# Designing a nanobody against a bacterial response regulator domain

The target is a bacterial protein containing a response regulatory domain, and the sequence used here may cover only one domain of it. The site is a largely helical surface where nonpolar side chains lie among charged residues and polar loops.

Target sequence: MMHSKARILLAEDNIVNQKIALAFLKKLGLSADAVVNGIEAVKAMEAIPYDLVLMDCQMPGMDGYEATAWIRNPQSQVRNHDIPIIAMTANAMQGDREKCLEAGMNDYVSKPFVPQVLAEMIEKWLPHRKEA

Starting nanobody: QVQLQESGGGLVQAGGSLRLSCAASGNISNIFMTGWYRQAPGKEREFVAGIFRGGATYYADSVKGRFTISRDNAKNTVYLQMNSLKPEDTAVYYCAVIKLLGGSYRNLEVYWGQGTQVTVSS

Predicted complex (target, then binder):
């Protein structure tokens, strides 16, 4: 996998969906840190230089829209305000695509995931890394 | 325009408590976050705590467990309860309101209060 050292953050409040997504990423030769709400996602991004975020739109407390808006705001403490964020949404046909993009997400995938669609989305947005 | 009136600063001994207030007036629609920042002499302004539109609260690691942010929507006022104060909490504390321009999460505008001094003596 050309991105085997990539650091992915997965924000997903449903533990079954979280485990499924992590297992799929592992099959692609990727790993991710997992969090269960938007607050934890923001905290993780302050601590660790992630390359891509998979962000569930609907989470209790701080949802994915609010978390994304805060991440993009220069007043937040995250170090990479421009990190690729891929929305994970159950309601793609109900205007959620527009809402995701307006919140500052880069793209989206519908739940339940089609594994190939998720893989293509990650490849599209994962930054190219230079040899250190 | 949003006008912010801060109050509650002062001098307190280490271990003490203070409660800051920030009353908002004017065009207070579409507020995304109301929060507190602080600036100590010779340092850059840093985030302290915020309360978001949906009610979620967020704290800087340096104050978590000691400070509590809360909101009274009837008074359009946000409070910062500061307990177990330390000399390193000494700073000017600024209230900030972040609004959505035209309802868009991509366009946020920040409004600042005048600041209130908090001094914690050892």

Residues are numbered sequentially along each chain, without an antibody numbering scheme. All structures and outcomes here are computed predictions, with none measured experimentally.

In the starting model, the binder's Phe32, Met33, Phe47, Phe52 and Ile98 gather around target Trp70. The binder's CDR2 loop also reaches target Ile39, Lys43 and Met62, while CDR3 extends to target Gln75 and Glu102. Each variant is compared with the parent sequence, meaning the best design so far.

## Val110Thr

Val110Thr, in CDR3, is predicted to bind more tightly. Valine packs against target Gln75, whereas threonine only grazes it. The contacts do not explain the gain, though a hydroxyl on a similarly branched side chain may suit this polar neighbor. The mutation joins the parent sequence.

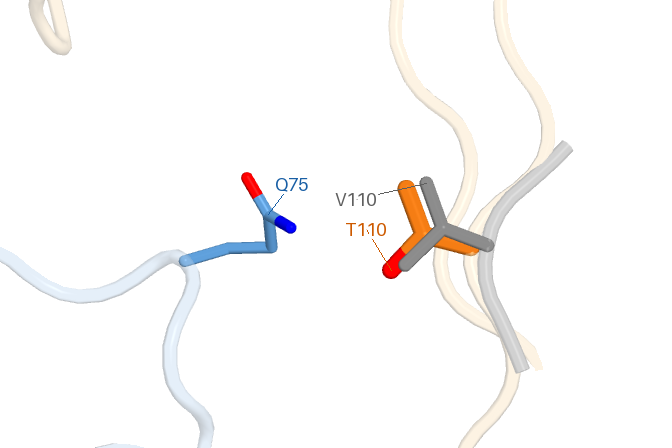
Val110Thr beside target Gln75, with the old side chain in gray, the new one in orange and target residues in blue. Here and below, any dashes link polar atoms that lie close in one sampled model; some don't hold up in repeat predictions, and the text doesn't count them.

## Thr110Ser

Thr110Ser ranks lower. Both residues make only glancing contact with target Gln75. Since threonine outranks both valine and serine, the position may favor branching and polarity together. Thr110 stays.

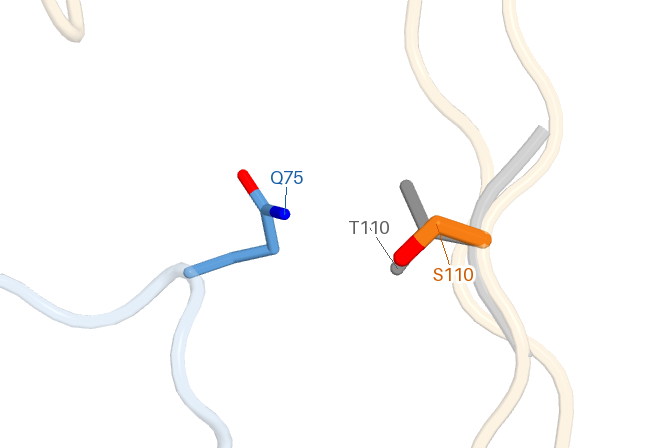
Thr110Ser beside target Gln75.

## Leu108Ile

Leu108Ile, in CDR3, leaves predicted binding essentially unchanged. Either isomer packs against target Asn73. Elsewhere, binder Tyr105 trades target Ala69 for Arg72, Gly104 and a backbone hydrogen bond with Glu102, while binder Ala56 and Arg106 lose some packing. These shifts apparently cancel, and leucine is retained.

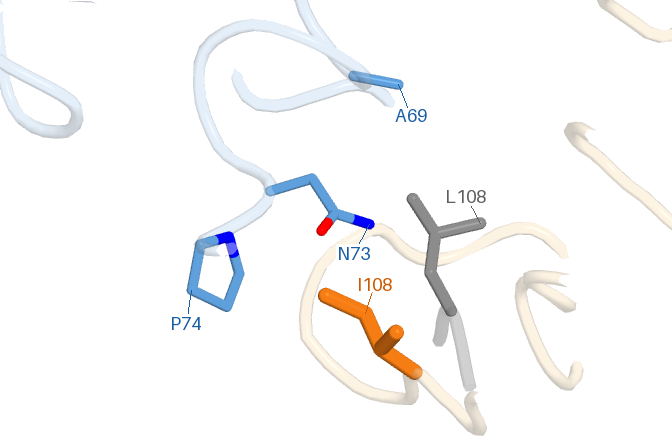
Leu108Ile with target Ala69, Asn73 and Pro74.

## Arg106Phe

With Arg106Phe, in CDR3, the modelled interface deteriorates sharply. Arginine packs against target Glu102, and their backbones share a hydrogen bond. The variant has no reliable pose to inspect, but a flexible, positive side chain plausibly suits this acidic neighbor better than an aromatic ring does.

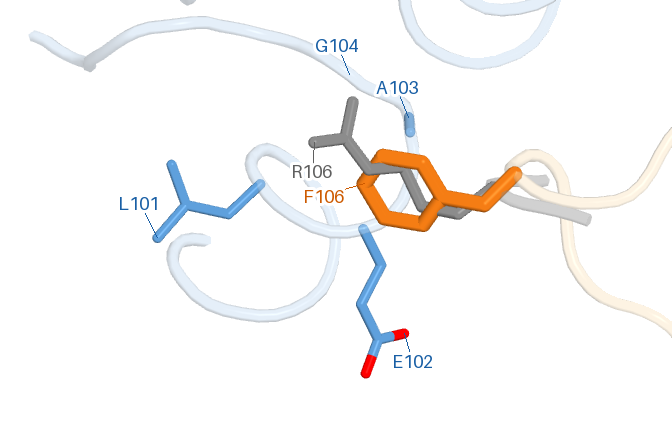
Arg106Phe with target Leu101, Glu102, Ala103 and Gly104.

## Arg53Lys

Arg53Lys, in CDR2, ranks about level with the parent sequence. Both side chains are positive and only brush target Glu66, so the exchange seems to alter little. Arginine remains.

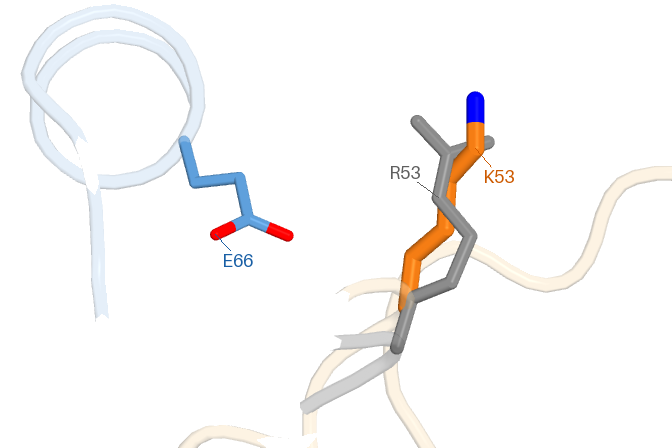
Arg53Lys beside target Glu66.

## Tyr105Lys

Tyr105Lys, in CDR3, is predicted to bind much more weakly. Tyrosine rests on target Ala69 and Ala103, while lysine merely skims target Leu101 and Glu102. Binder Arg106 also loses its packing against Glu102. A charged side chain is probably a poor cover for the two nonpolar alanines.

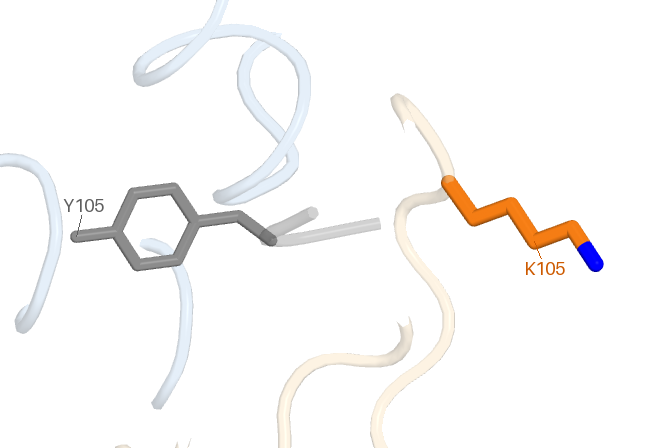
Tyr105Lys, with the parent binder overlaid on the new pose and no target residue near enough to draw.

## Tyr105Arg

Tyr105Arg ranks far lower. Packing on the two alanines gives way to faint contacts along target residues 101 to 105. Farther off, binder Tyr58 loses target Ile39 and binder Ile98 loses target Gln75. As with lysine, positive charge seems unable to replace nonpolar packing.

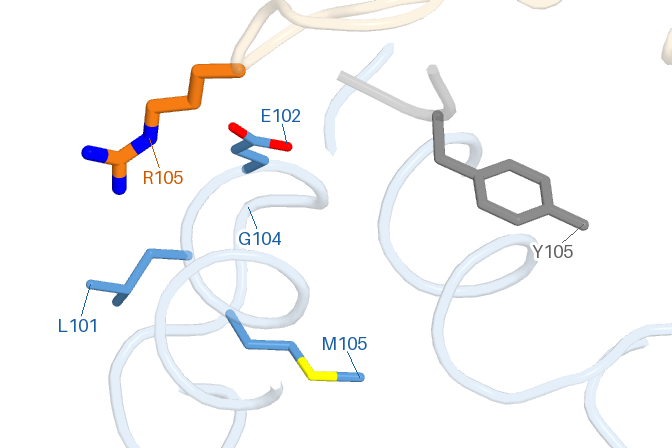
Tyr105Arg with target Leu101, Glu102, Gly104 and Met105, the parent binder overlaid on the new pose.

## Gly54Ile

Gly54Ile, in CDR2, is predicted to impair binding severely. In the parent sequence, glycine lies at the edge of contact with target Glu66, whereas isoleucine packs against both Gly61 and Glu66. More contact is therefore no guarantee of improvement. The loop may need glycine's small size or backbone freedom.

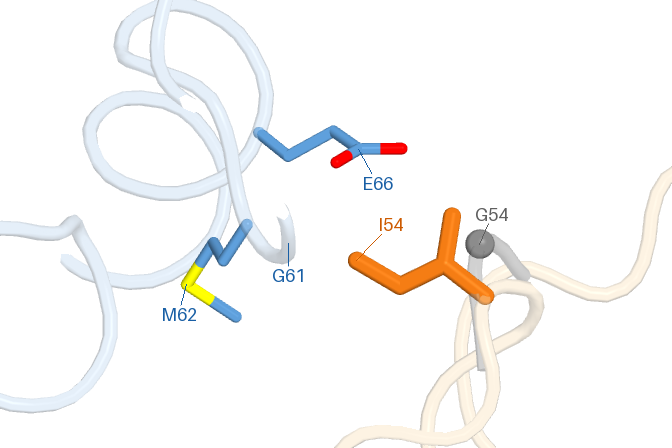
Gly54Ile with target Gly61, Met62 and Glu66.

## Tyr105Val

The modelled interface deteriorates greatly with Tyr105Val. No dependable pose emerges to compare with tyrosine's packing on target Ala69 and Ala103. Valine is nonpolar, but it may be too short, or branch too near the backbone, to cover this surface.

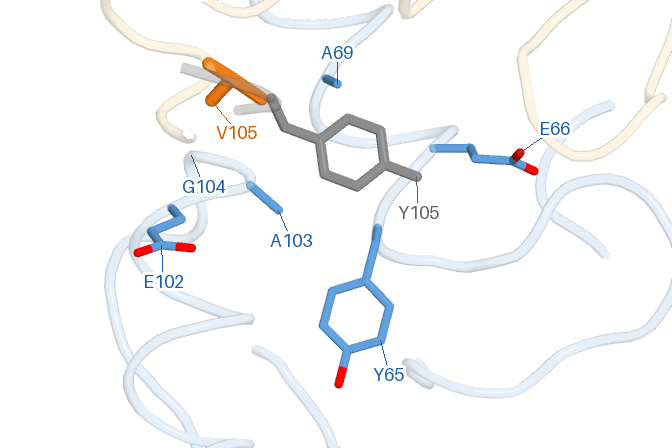
Tyr105Val with target Tyr65, Glu66, Ala69 and residues 102 to 104.

## Phe32Asn

Phe32Asn, in CDR1, is predicted to bind far more weakly. Phenylalanine lies against target Glu66, Ala69 and Trp70, all of which asparagine scarcely reaches. Binder Ile98 also shifts from target Gln75 to Asn73. A small polar amide probably cannot replace the ring's broad nonpolar face.

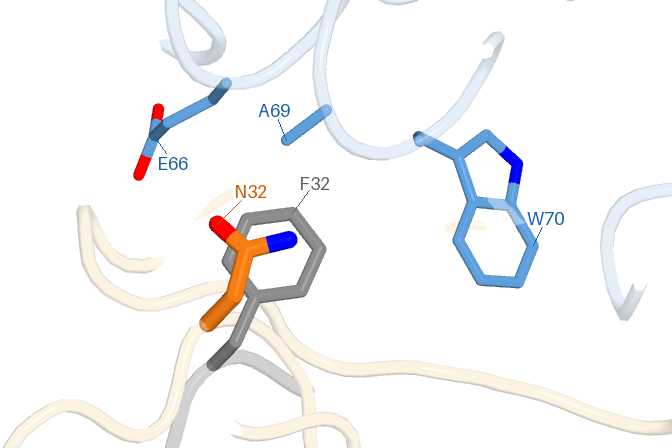
Phe32Asn with target Glu66, Ala69 and Trp70.

## Arg106Pro

Arg106Pro ranks far below the parent sequence. The complex cannot be modelled with confidence, so the fate of arginine's contacts with target Glu102 is unknown. Like phenylalanine, proline removes the long, positive side chain. It also stiffens the backbone and lacks an amide hydrogen, which could add to the cost.

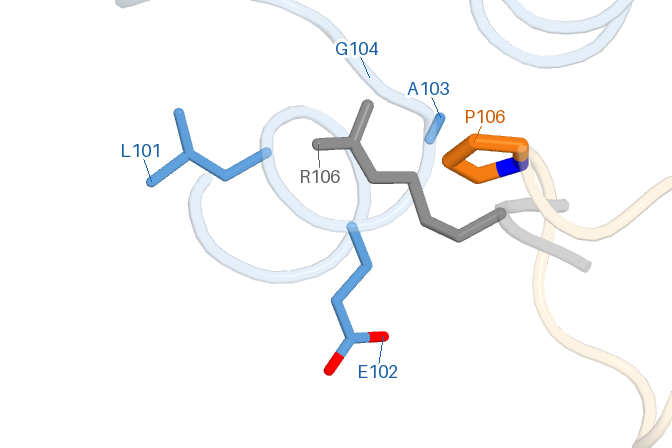
Arg106Pro with target Leu101, Glu102, Ala103 and Gly104.

## Ile98Asn

Ile98Asn, in CDR3, is predicted to weaken binding substantially. Isoleucine packs against target Trp70 and Gln75, while asparagine makes only marginal contact with Trp70 and Asn73. This again suggests that the tryptophan needs nonpolar neighbors.

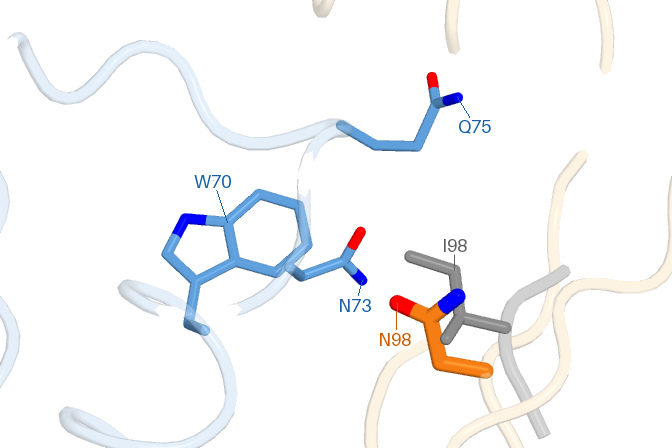
Ile98Asn with target Trp70, Asn73 and Gln75.

## Met33Asp

Met33Asp, in CDR1, ranks much lower. Methionine lies against target Trp70, and the aspartate variant yields no trustworthy pose. A carboxylate pressed against the indole ring would likely give up its water with little in return.

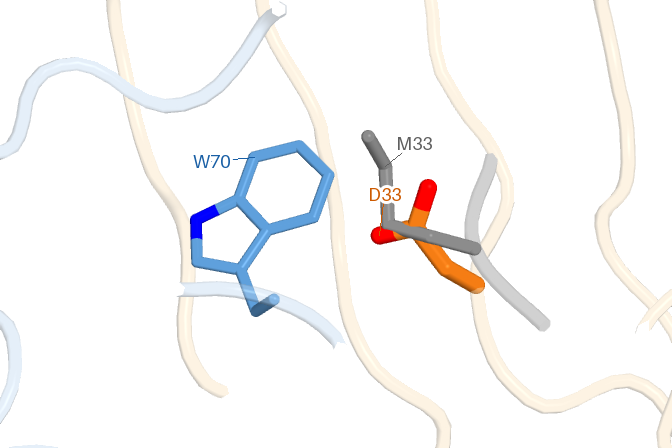
Met33Asp beside target Trp70.

## Ala56Asp

For Ala56Asp, in CDR2, predicted binding falls steeply. Alanine nestles against target Ile39 and Met62. The variant's placement is too uncertain to interpret, but a larger, charged group probably fits badly between these hydrophobic residues.

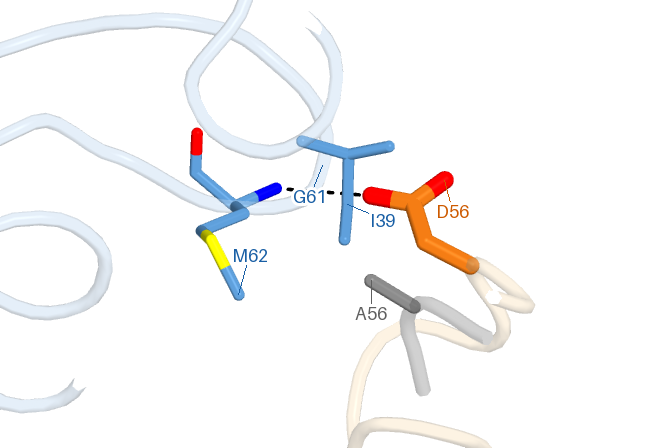
Ala56Asp with target Ile39, Gly61 and Met62.

## Tyr105Phe

Tyr105Phe is predicted to bind more weakly. Phenylalanine keeps the packing on target Ala69 and Ala103 and adds Tyr65 and Glu66. The contacts do not account for the decline, since the lost hydroxyl has no identified hydrogen bond to the target. The cost is smaller than with lysine, arginine or valine, and tyrosine stays.

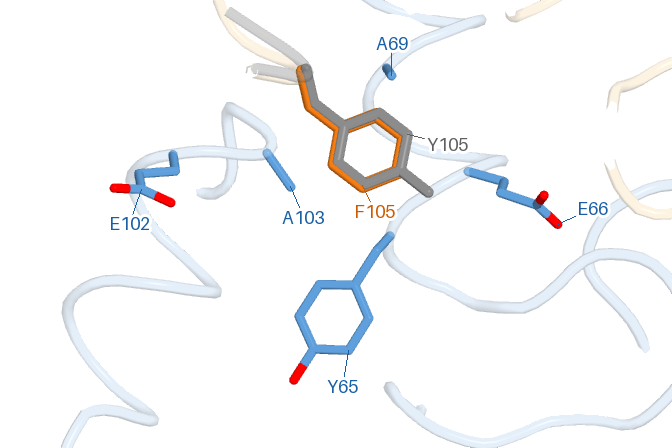
Tyr105Phe with target Tyr65, Glu66, Ala69, Glu102 and Ala103.

## Ala56Glu

Ala56Glu ranks far lower. Alanine's packing on target Ile39 and Met62 gives way to a model with no credible pose. Extra reach evidently does not rescue a carboxylate here, although these two acidic variants cannot separate the effect of size from that of charge.

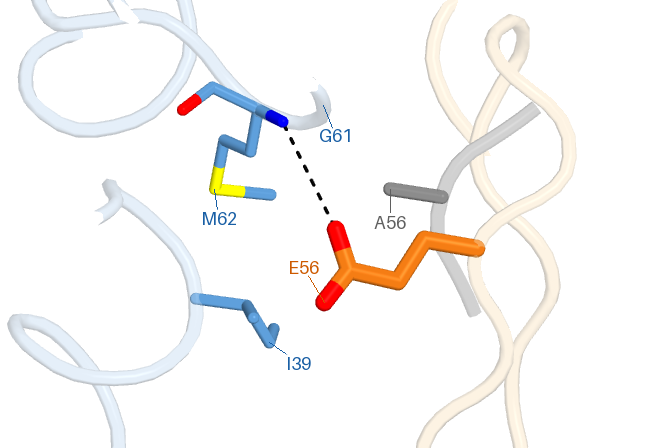
Ala56Glu with target Ile39, Gly61 and Met62.

## Tyr58Asp

With Tyr58Asp, in CDR2, the modelled interface improves. Tyrosine packs against target Ile39, Val42, Lys43 and Glu46, and hydrogen-bonds to Glu46. Aspartate keeps only the packing on Lys43, whose charge it complements, and sits near the like charge of Glu46.

Other binder residues adjust: Phe52 gains target Ile39, Arg53 forms a salt bridge with target Glu66, and the Thr57 backbone hydrogen-bonds to target Lys43, while Phe32 loses target Ala69. Removing the bulky ring may let CDR2 settle in a way that outweighs the losses. Asp58 enters the parent sequence.

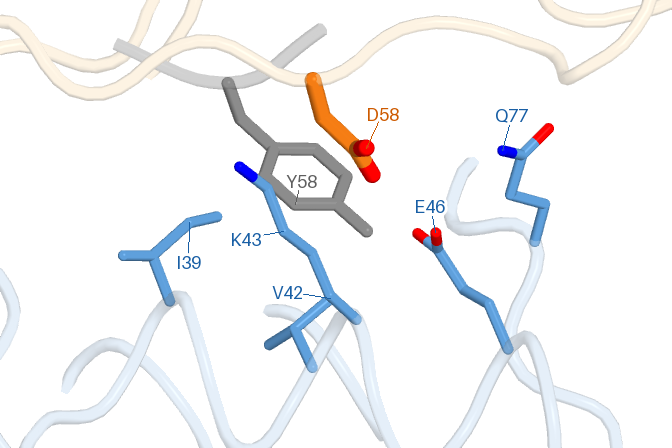
Tyr58Asp with target Ile39, Val42, Lys43, Glu46 and Gln77.

## Tyr105Leu

Tyr105Leu is predicted to improve binding. In the parent sequence, which now carries Asp58, tyrosine packs against target Tyr65, Glu66, Ala69 and Ala103. Leucine keeps all but Ala103. It is uncharged, longer than valine and more compact than phenylalanine, so it may fit this surface best. However, the other substitutions here were made before Asp58, which limits the comparison. Leu105 is carried forward.

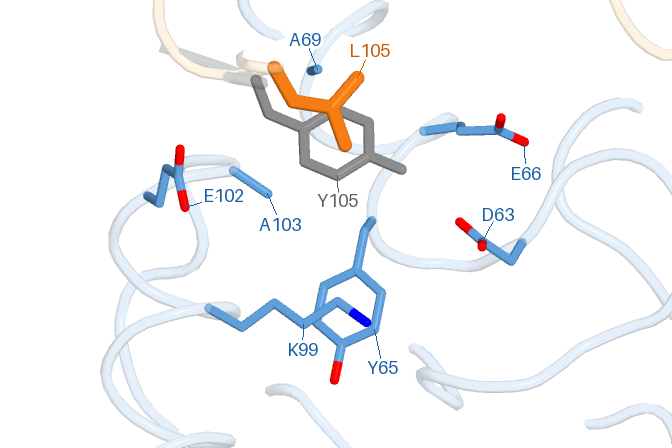
Tyr105Leu with nearby target residues, including Tyr65, Glu66, Ala69 and Ala103.

## The resulting design

The best design is Tyr58Asp + Tyr105Leu + Val110Thr. It ranks far above the starting nanobody, and its interface is predicted with confidence.

Final sequence: QVQLQESGGGLVQAGGSLRLSCAASGNISNIFMTGWYRQAPGKEREFVAGIFRGGATDYADSVKGRFTISRDNAKNTVYLQMNSLKPEDTAVYYCAVIKLLGGSLRNLETYWGQGTQVTVSS

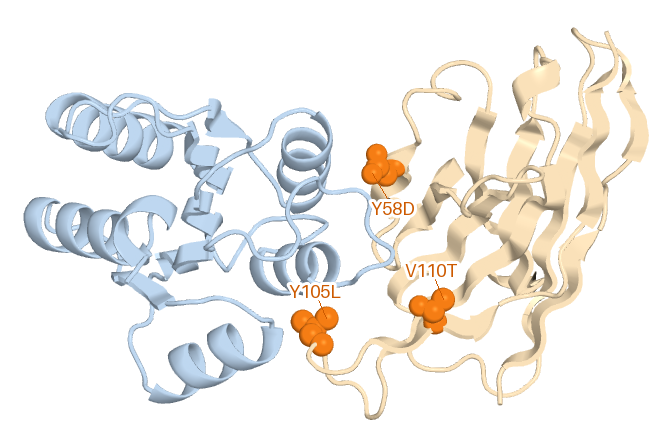
The whole final complex, with the target in pale blue, the binder in pale orange and the mutated side chains as orange spheres.

## What this target wants from a binder

The predictions favor a nonpolar cluster around target Trp70, formed by binder Phe32, Met33 and Ile98, together with Phe52, which was never varied. In CDR2, they favor keeping Gly54, and keeping the small Ala56 against target Ile39. In CDR3, Leu105 is preferred against target Tyr65, Glu66 and Ala69, while position 108 accepts leucine or isoleucine.

Around this core, the models favor complementary charges: binder Asp58 by target Lys43, Arg53 by target Glu66, and Arg106 by target Glu102. Lysine was tolerated at binder position 53, but only tested before the salt bridge formed. Threonine is the best residue tried at binder position 110.

The predictions argue against acidic residues at binder positions 33 and 56, asparagine at 32 and 98, and a bulky isoleucine at 54. They also disfavor lysine, arginine, valine and, less strongly, phenylalanine at 105, along with phenylalanine or proline at 106. Added contacts alone are a poor guide, since every retained mutation reduces its own residue's packing on the target.